User: The target is Gsl2631, a cyanobacterial protein. Its site is a mostly helical surface mixing polar, charged and hydrophobic side chains.

Target: MDALHPLRLFYQGILQLAVAYYHLGNRNWQGCVILLSTGIERLDYFAPEYLGVDIETLLEQSTACLETLQALGPEGVAAFDPAQIPKIAYIRASNP

Starting nanobody: EVQLVESGGGVVQPGRSLRLSCAASGFPIRSYSMHWVRQAPGKGLEWIGWILVRGLTVYNPSLKSLVTISRDDSTNTLYLQMNSLRAEDTAIYYCARAVLGFDYYYLDYWGKGTLVTVSS

Advisor: All structures and binding outcomes here are computed, not measured. Numbering runs sequentially along each chain, without an antibody scheme.

User: In the binder's CDR2, Leu52 rests against target Ser37, Ile40 and Glu41, and Val58 against target Leu66 and Gln70. Leucine 52 to phenylalanine with valine 58 to isoleucine: good idea or bad idea for binding?

Advisor: Bad idea; predicted binding drops. The mutant has no reliable pose. Either larger side chain might crowd the interface.

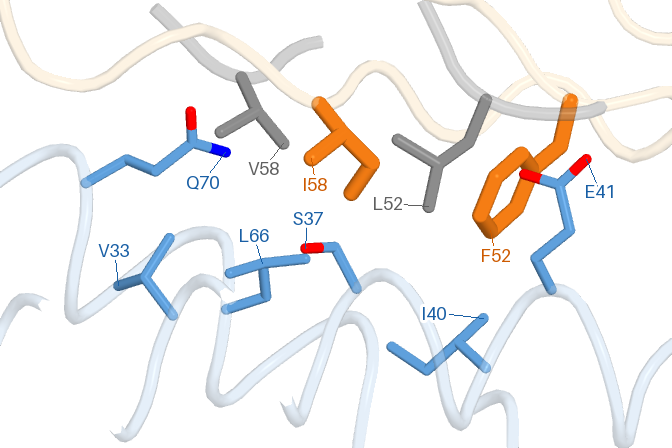
Leucine 52 to phenylalanine and valine 58 to isoleucine near target Ser37 and Leu66, with old side chains gray, new ones orange and target residues blue. The close-ups each come from a single predicted structure, whose polar contacts are dashed; the discussion ignores those that don't recur across predictions.

User: Binder Arg54 forms salt bridges with target Asp44 and Glu56. Does arginine 54 to lysine make a weaker or stronger partner?

Advisor: Weaker, the prediction suggests, with no dependable pose. Lysine keeps the charge but may lack the reach and branched tip to bridge both acids.

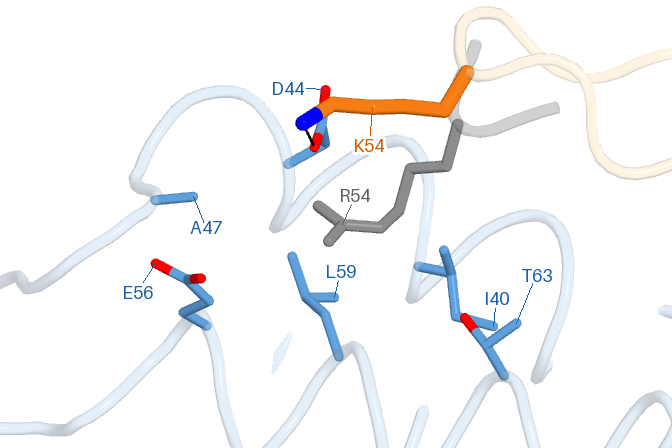
Arginine 54 to lysine near target Asp44 and Glu56.

User: Is valine 58 to glutamine, at the contact with target Leu66 and Gln70, likely to strengthen binding?

Advisor: No, it is expected to weaken it. Placement is uncertain, but a polar amide probably suits target Leu66 poorly.

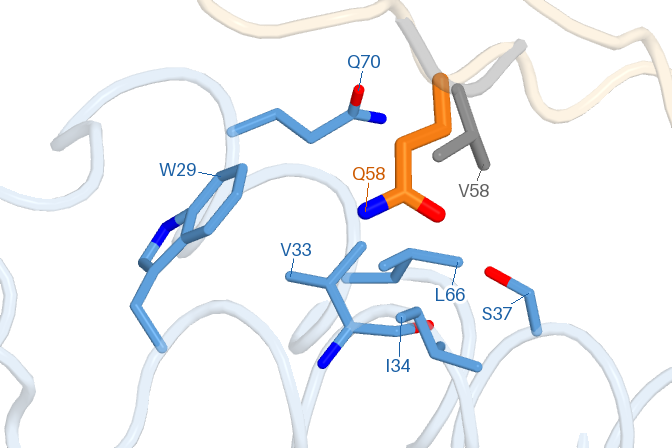
Valine 58 to glutamine, overlaid on the parent's pose, near target Leu66 and Gln70.

User: In CDR3, Phe102 leans on target Gln12. Is binding gained or reduced with phenylalanine 102 to glutamine?

Advisor: Neither; predicted binding is about unchanged, so the parent stays. The new residue's backbone hydrogen-bonds to target Gln12, while binder Val58 loses target Leu66. The ring seems dispensable.

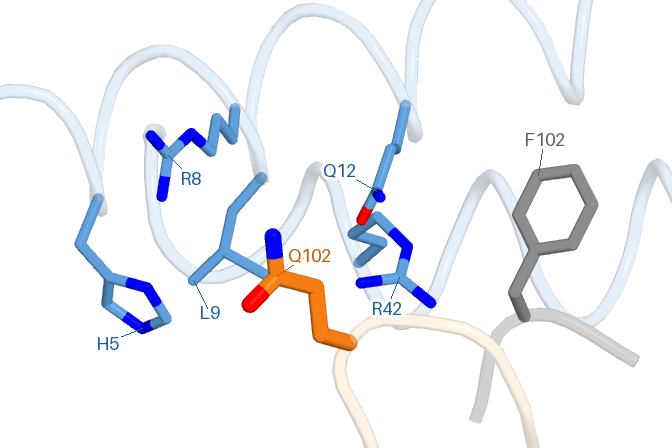
Phenylalanine 102 to glutamine near target Gln12, with the parent overlaid on the new pose.

User: Binder Gly101 hydrogen-bonds through its backbone to target Arg42. I'm curious whether glycine 101 to serine holds the target more firmly.

Advisor: No, about as firmly in the model, and it isn't kept. The bond survives, presumably because it needs no side chain. Binder Phe102 adds contacts with target His5 and Arg8, without evident benefit.

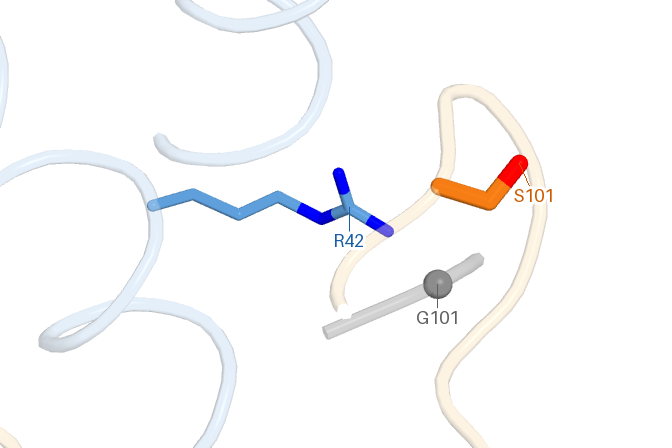
Glycine 101 to serine near target Arg42.

User: Binder Leu56 touches target Thr63, Leu66 and Glu67, while binder Tyr106 has no lasting contact. Leucine 56 to isoleucine with tyrosine 106 to leucine: good idea or bad?

Advisor: Good idea; predicted affinity rises, and this becomes the parent. Ile56 keeps only target Thr63, Leu106 has no steady partner, and binder Phe102 gains target Arg8 and Leu9. These contacts don't clearly explain the gain, and neither mutation can be credited alone.

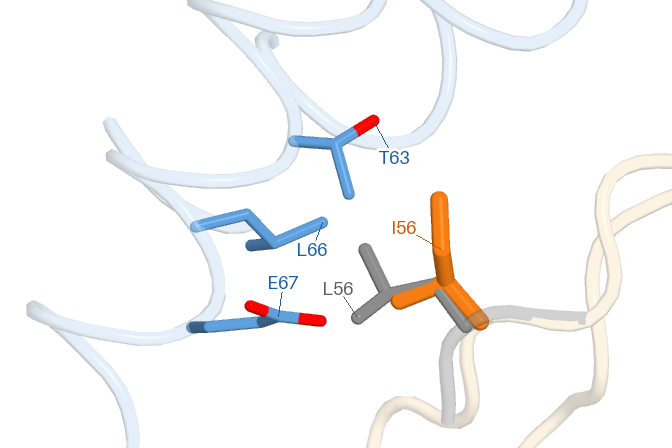
Leucine 56 to isoleucine near target Thr63, Leu66 and Glu67.

User: Pro28 in CDR1 makes no stable contact, and Tyr104 in CDR3 grazes target Arg42. Does proline 28 to threonine with tyrosine 104 to glycine make a weaker or stronger partner?

Advisor: Far stronger, by prediction, and both carry forward. Thr28 has no steady contact, and Gly104 only brushes target Ile34, Leu35 and Thr38. However, binder Trp50 gains packing against target Ile34 and a hydrogen bond to Ser37, and binder Leu100 reaches target Thr38, although binder Val53 and Phe102 lose some packing. Removing the ring may let the loops settle better, but the two mutations aren't tested separately.

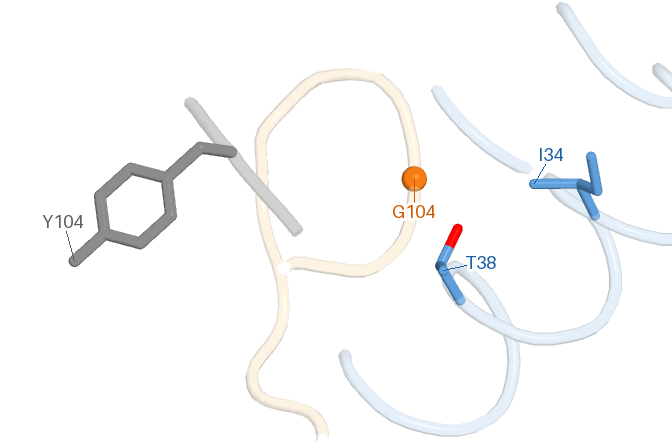
Tyrosine 104 to glycine near target Ile34 and Thr38, with the earlier binder overlaid on the new pose.

User: Binder Leu52 covers target Ser37, Ile40 and Glu41; binder Leu100 covers target Thr38, Glu41 and Arg42. Is leucine 52 to asparagine with leucine 100 to glutamine likely to strengthen binding?

Advisor: No, computed binding weakens sharply. Asn52 hydrogen-bonds to target Ser37, and Gln100 to target Gln16, Glu41 and Arg42, but binder Gly101 loses its backbone bonds to Gln16 and Arg42. The new bonds probably don't repay stripping water from the amides and giving up the leucines' packing.

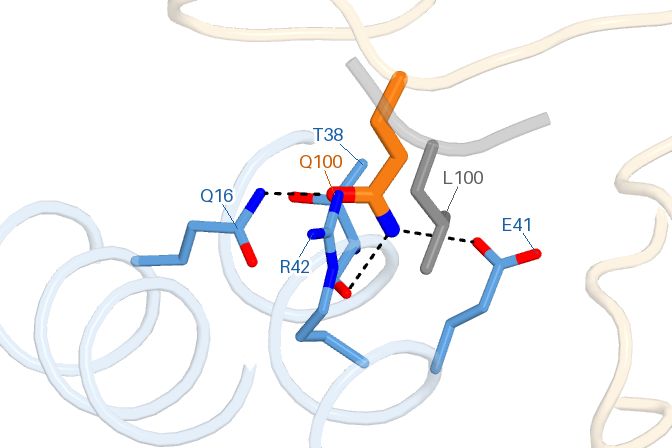
Leucine 100 to glutamine near target Gln16, Thr38, Glu41 and Arg42.

User: Ser33 in CDR1 skims target Glu41. Tyr105 in CDR3 lies against target Ser37, Thr38 and Glu41, hydrogen-bonding to the last. Is binding gained or reduced with serine 33 to glycine plus tyrosine 105 to aspartate?

Advisor: Greatly reduced, in the model. Gly33's backbone bonds to target Glu41, but Asp105 scarcely reaches target Thr38, and binder Leu100 loses packing there and on Glu41. Losing the ring and putting negative charge near that glutamate are plausible causes.

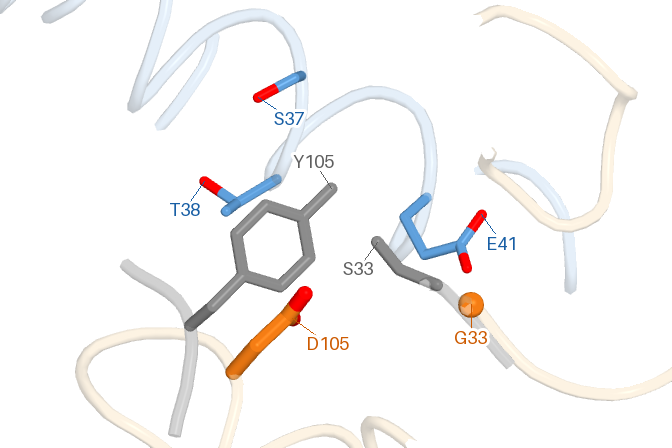
Tyrosine 105 to aspartate and serine 33 to glycine near target Ser37, Thr38 and Glu41.

User: Given that same hydrogen bond to target Glu41, I'm curious whether tyrosine 105 to phenylalanine holds the target more firmly than the parent does.

Advisor: Yes, more firmly as modelled, making it the new parent. Phe105 keeps target Ser37 and Thr38 but loses Glu41. Binder Val53 regains packing on that glutamate, and binder Leu52 loses target Ile40. The ring seems to be what matters; the hydroxyl may cost more to bury than its bond returns.

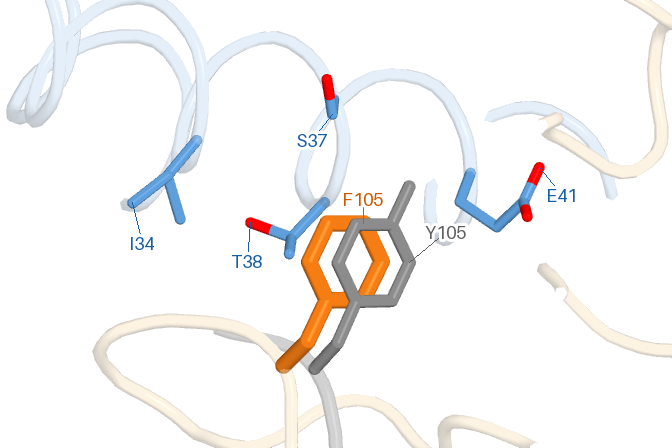
Tyrosine 105 to phenylalanine near target Ser37, Thr38 and Glu41.

User: Binder Asp103 just grazes target Leu35. Aspartate 103 to glutamate: good idea or bad?

Advisor: Neither, really. Predicted binding holds steady, and the parent stays. Glu103 only brushes target Ile34 and Leu35, so the extra length probably matters little.

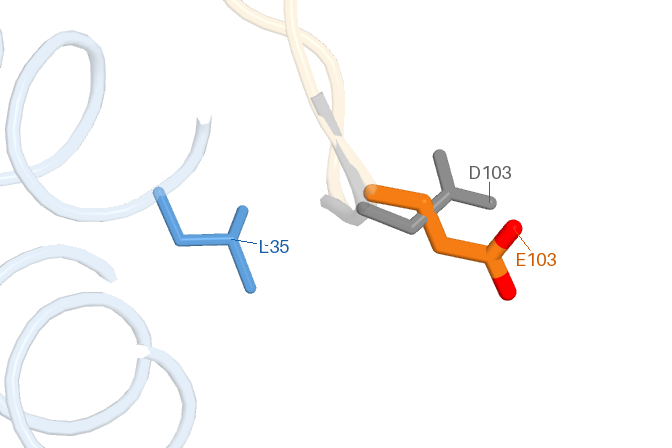
Aspartate 103 to glutamate near target Leu35.

User: Binder Ile56 sits against target Thr63. Does isoleucine 56 to arginine make a weaker or stronger partner?

Advisor: Much weaker, it appears from the prediction. No trustworthy pose emerges, but a long, charged side chain may fit badly where leucine and isoleucine are accommodated.

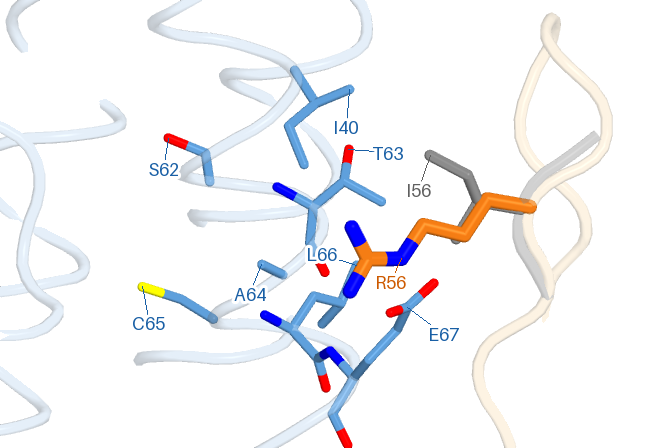
Isoleucine 56 to arginine, overlaid on the parent's pose, near target Thr63 and Leu66.

User: Binder Phe102 now bonds through its backbone to target Gln16. Is phenylalanine 102 to serine likely to strengthen binding?

Advisor: No, it is predicted to be neutral and isn't kept. Ser102 makes the same backbone bond, again suggesting the ring is unnecessary.

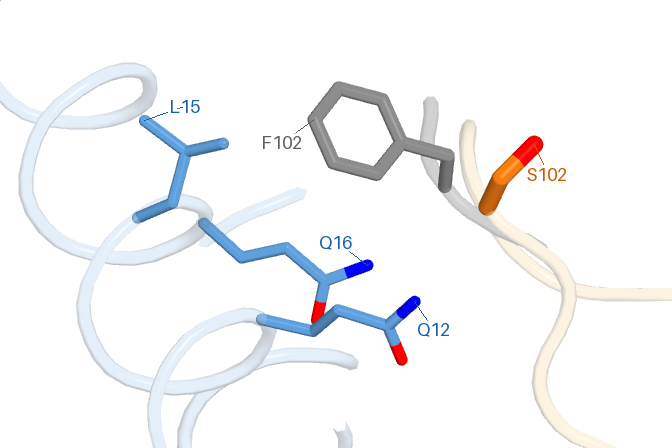
Phenylalanine 102 to serine near target Gln12, Leu15 and Gln16.

User: Binder Ser33 has only a glancing contact with target Glu41. Is binding gained or reduced with serine 33 to arginine?

Advisor: Sharply reduced, as computed. Arg33 forms a salt bridge with target Glu41 and hydrogen bonds to Ser37 and Thr38. Yet binder Trp50 loses its hold on target Ser37, and binder Trp47 loses target Gln30. Arginine seems to displace better contacts than it makes.

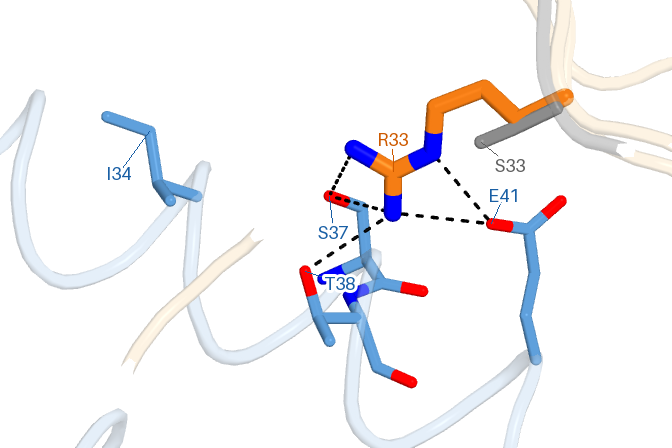
Serine 33 to arginine near target Ser37, Thr38 and Glu41.

User: Arg30 in CDR1 has no consistent target contact. I'm curious whether arginine 30 to serine leaves the target bound more firmly.

Advisor: No, about as firmly by prediction, so the parent stands. Ser30 makes no steady contact either, which likely explains it.

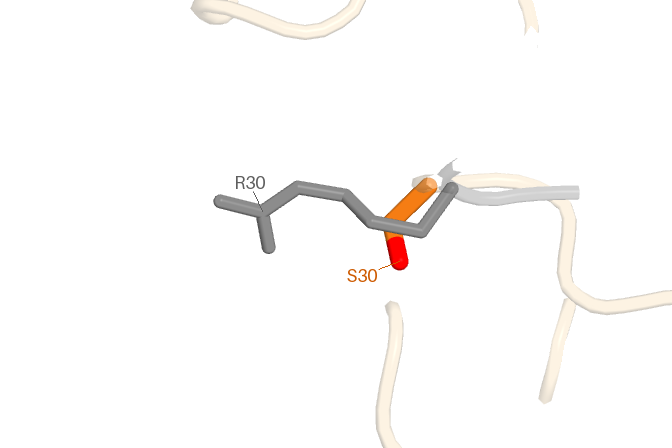
Arginine 30 to serine, with no target residue close enough to draw.

User: Binder Leu100 rests on target Thr38, Glu41 and Arg42, and binder Phe102's backbone bonds to target Gln16. Leucine 100 to tryptophan with phenylalanine 102 to leucine: good idea or bad?

Advisor: Bad idea; modelled binding drops. Trp100 touches target Ser37, Thr38 and Glu41 but not Arg42. Leu102 meets target Gln12 and loses the Gln16 bond, and binder Trp47 loses target Gln30. Tryptophan's bulk may shift the loop, though either mutation could be responsible.

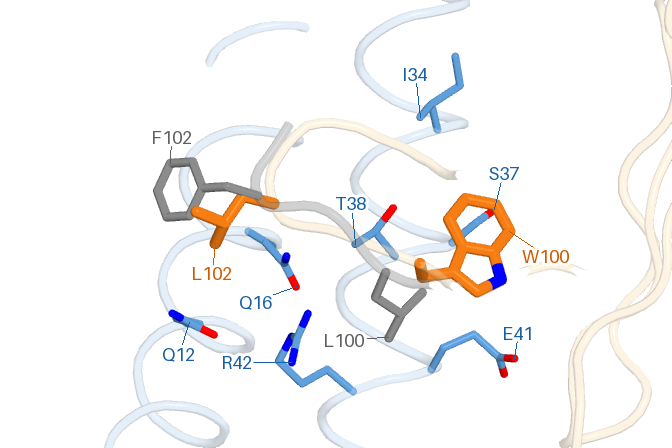
Leucine 100 to tryptophan and phenylalanine 102 to leucine near target Gln12, Gln16, Thr38 and Glu41.

User: Which design comes out best overall?

Advisor: The one combining proline 28 to threonine, leucine 56 to isoleucine, tyrosine 104 to glycine, tyrosine 105 to phenylalanine and tyrosine 106 to leucine. It is predicted to bind far better than the start, with a confidently modelled interface.

Final design: EVQLVESGGGVVQPGRSLRLSCAASGFTIRSYSMHWVRQAPGKGLEWIGWILVRGITVYNPSLKSLVTISRDDSTNTLYLQMNSLRAEDTAIYYCARAVLGFDGFLLDYWGKGTLVTVSS

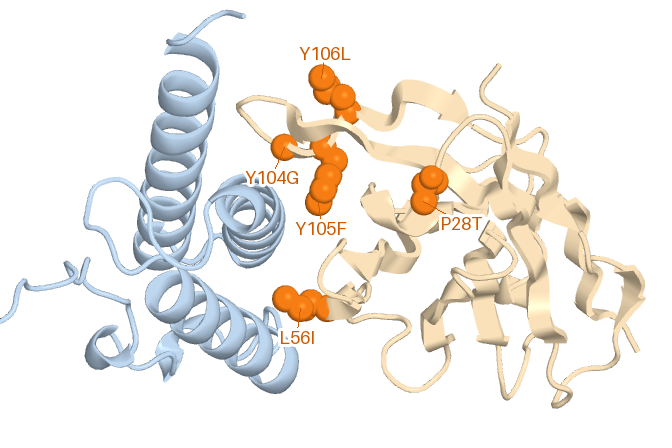
The final complex, with the target pale blue, the binder pale orange and side chains that differ from the start as orange spheres.

User: What does this target want from a binder?

Advisor: The predictions favor hydrophobic side chains against the target helix from Ile34 to Arg42, supplied by binder Trp50, Leu52, Leu100 and Phe105. They also favor arginine at binder position 54 for target Asp44 and Glu56, and compact aliphatic residues at 56 and 58 for target Thr63 and Leu66.

Binder backbone bonds to target Gln16, Glu41 and Gln70 support this core, as do framework Trp47 against target Gln30 and framework Pro61 against target Trp29 and Pro74. Glycine at binder position 104 is favored, at least alongside Thr28, while positions 30, 101, 102 and 103 tolerate the single mutations tried.

The predictions disfavor arginine at binder position 33 or 56, lysine at 54 and glutamine at 58, along with the paired mutants that make 52 or 100 bulkier or polar, or put aspartate at 105. Extra hydrogen bonds and salt bridges appear to be a poor trade when they disturb the existing packing.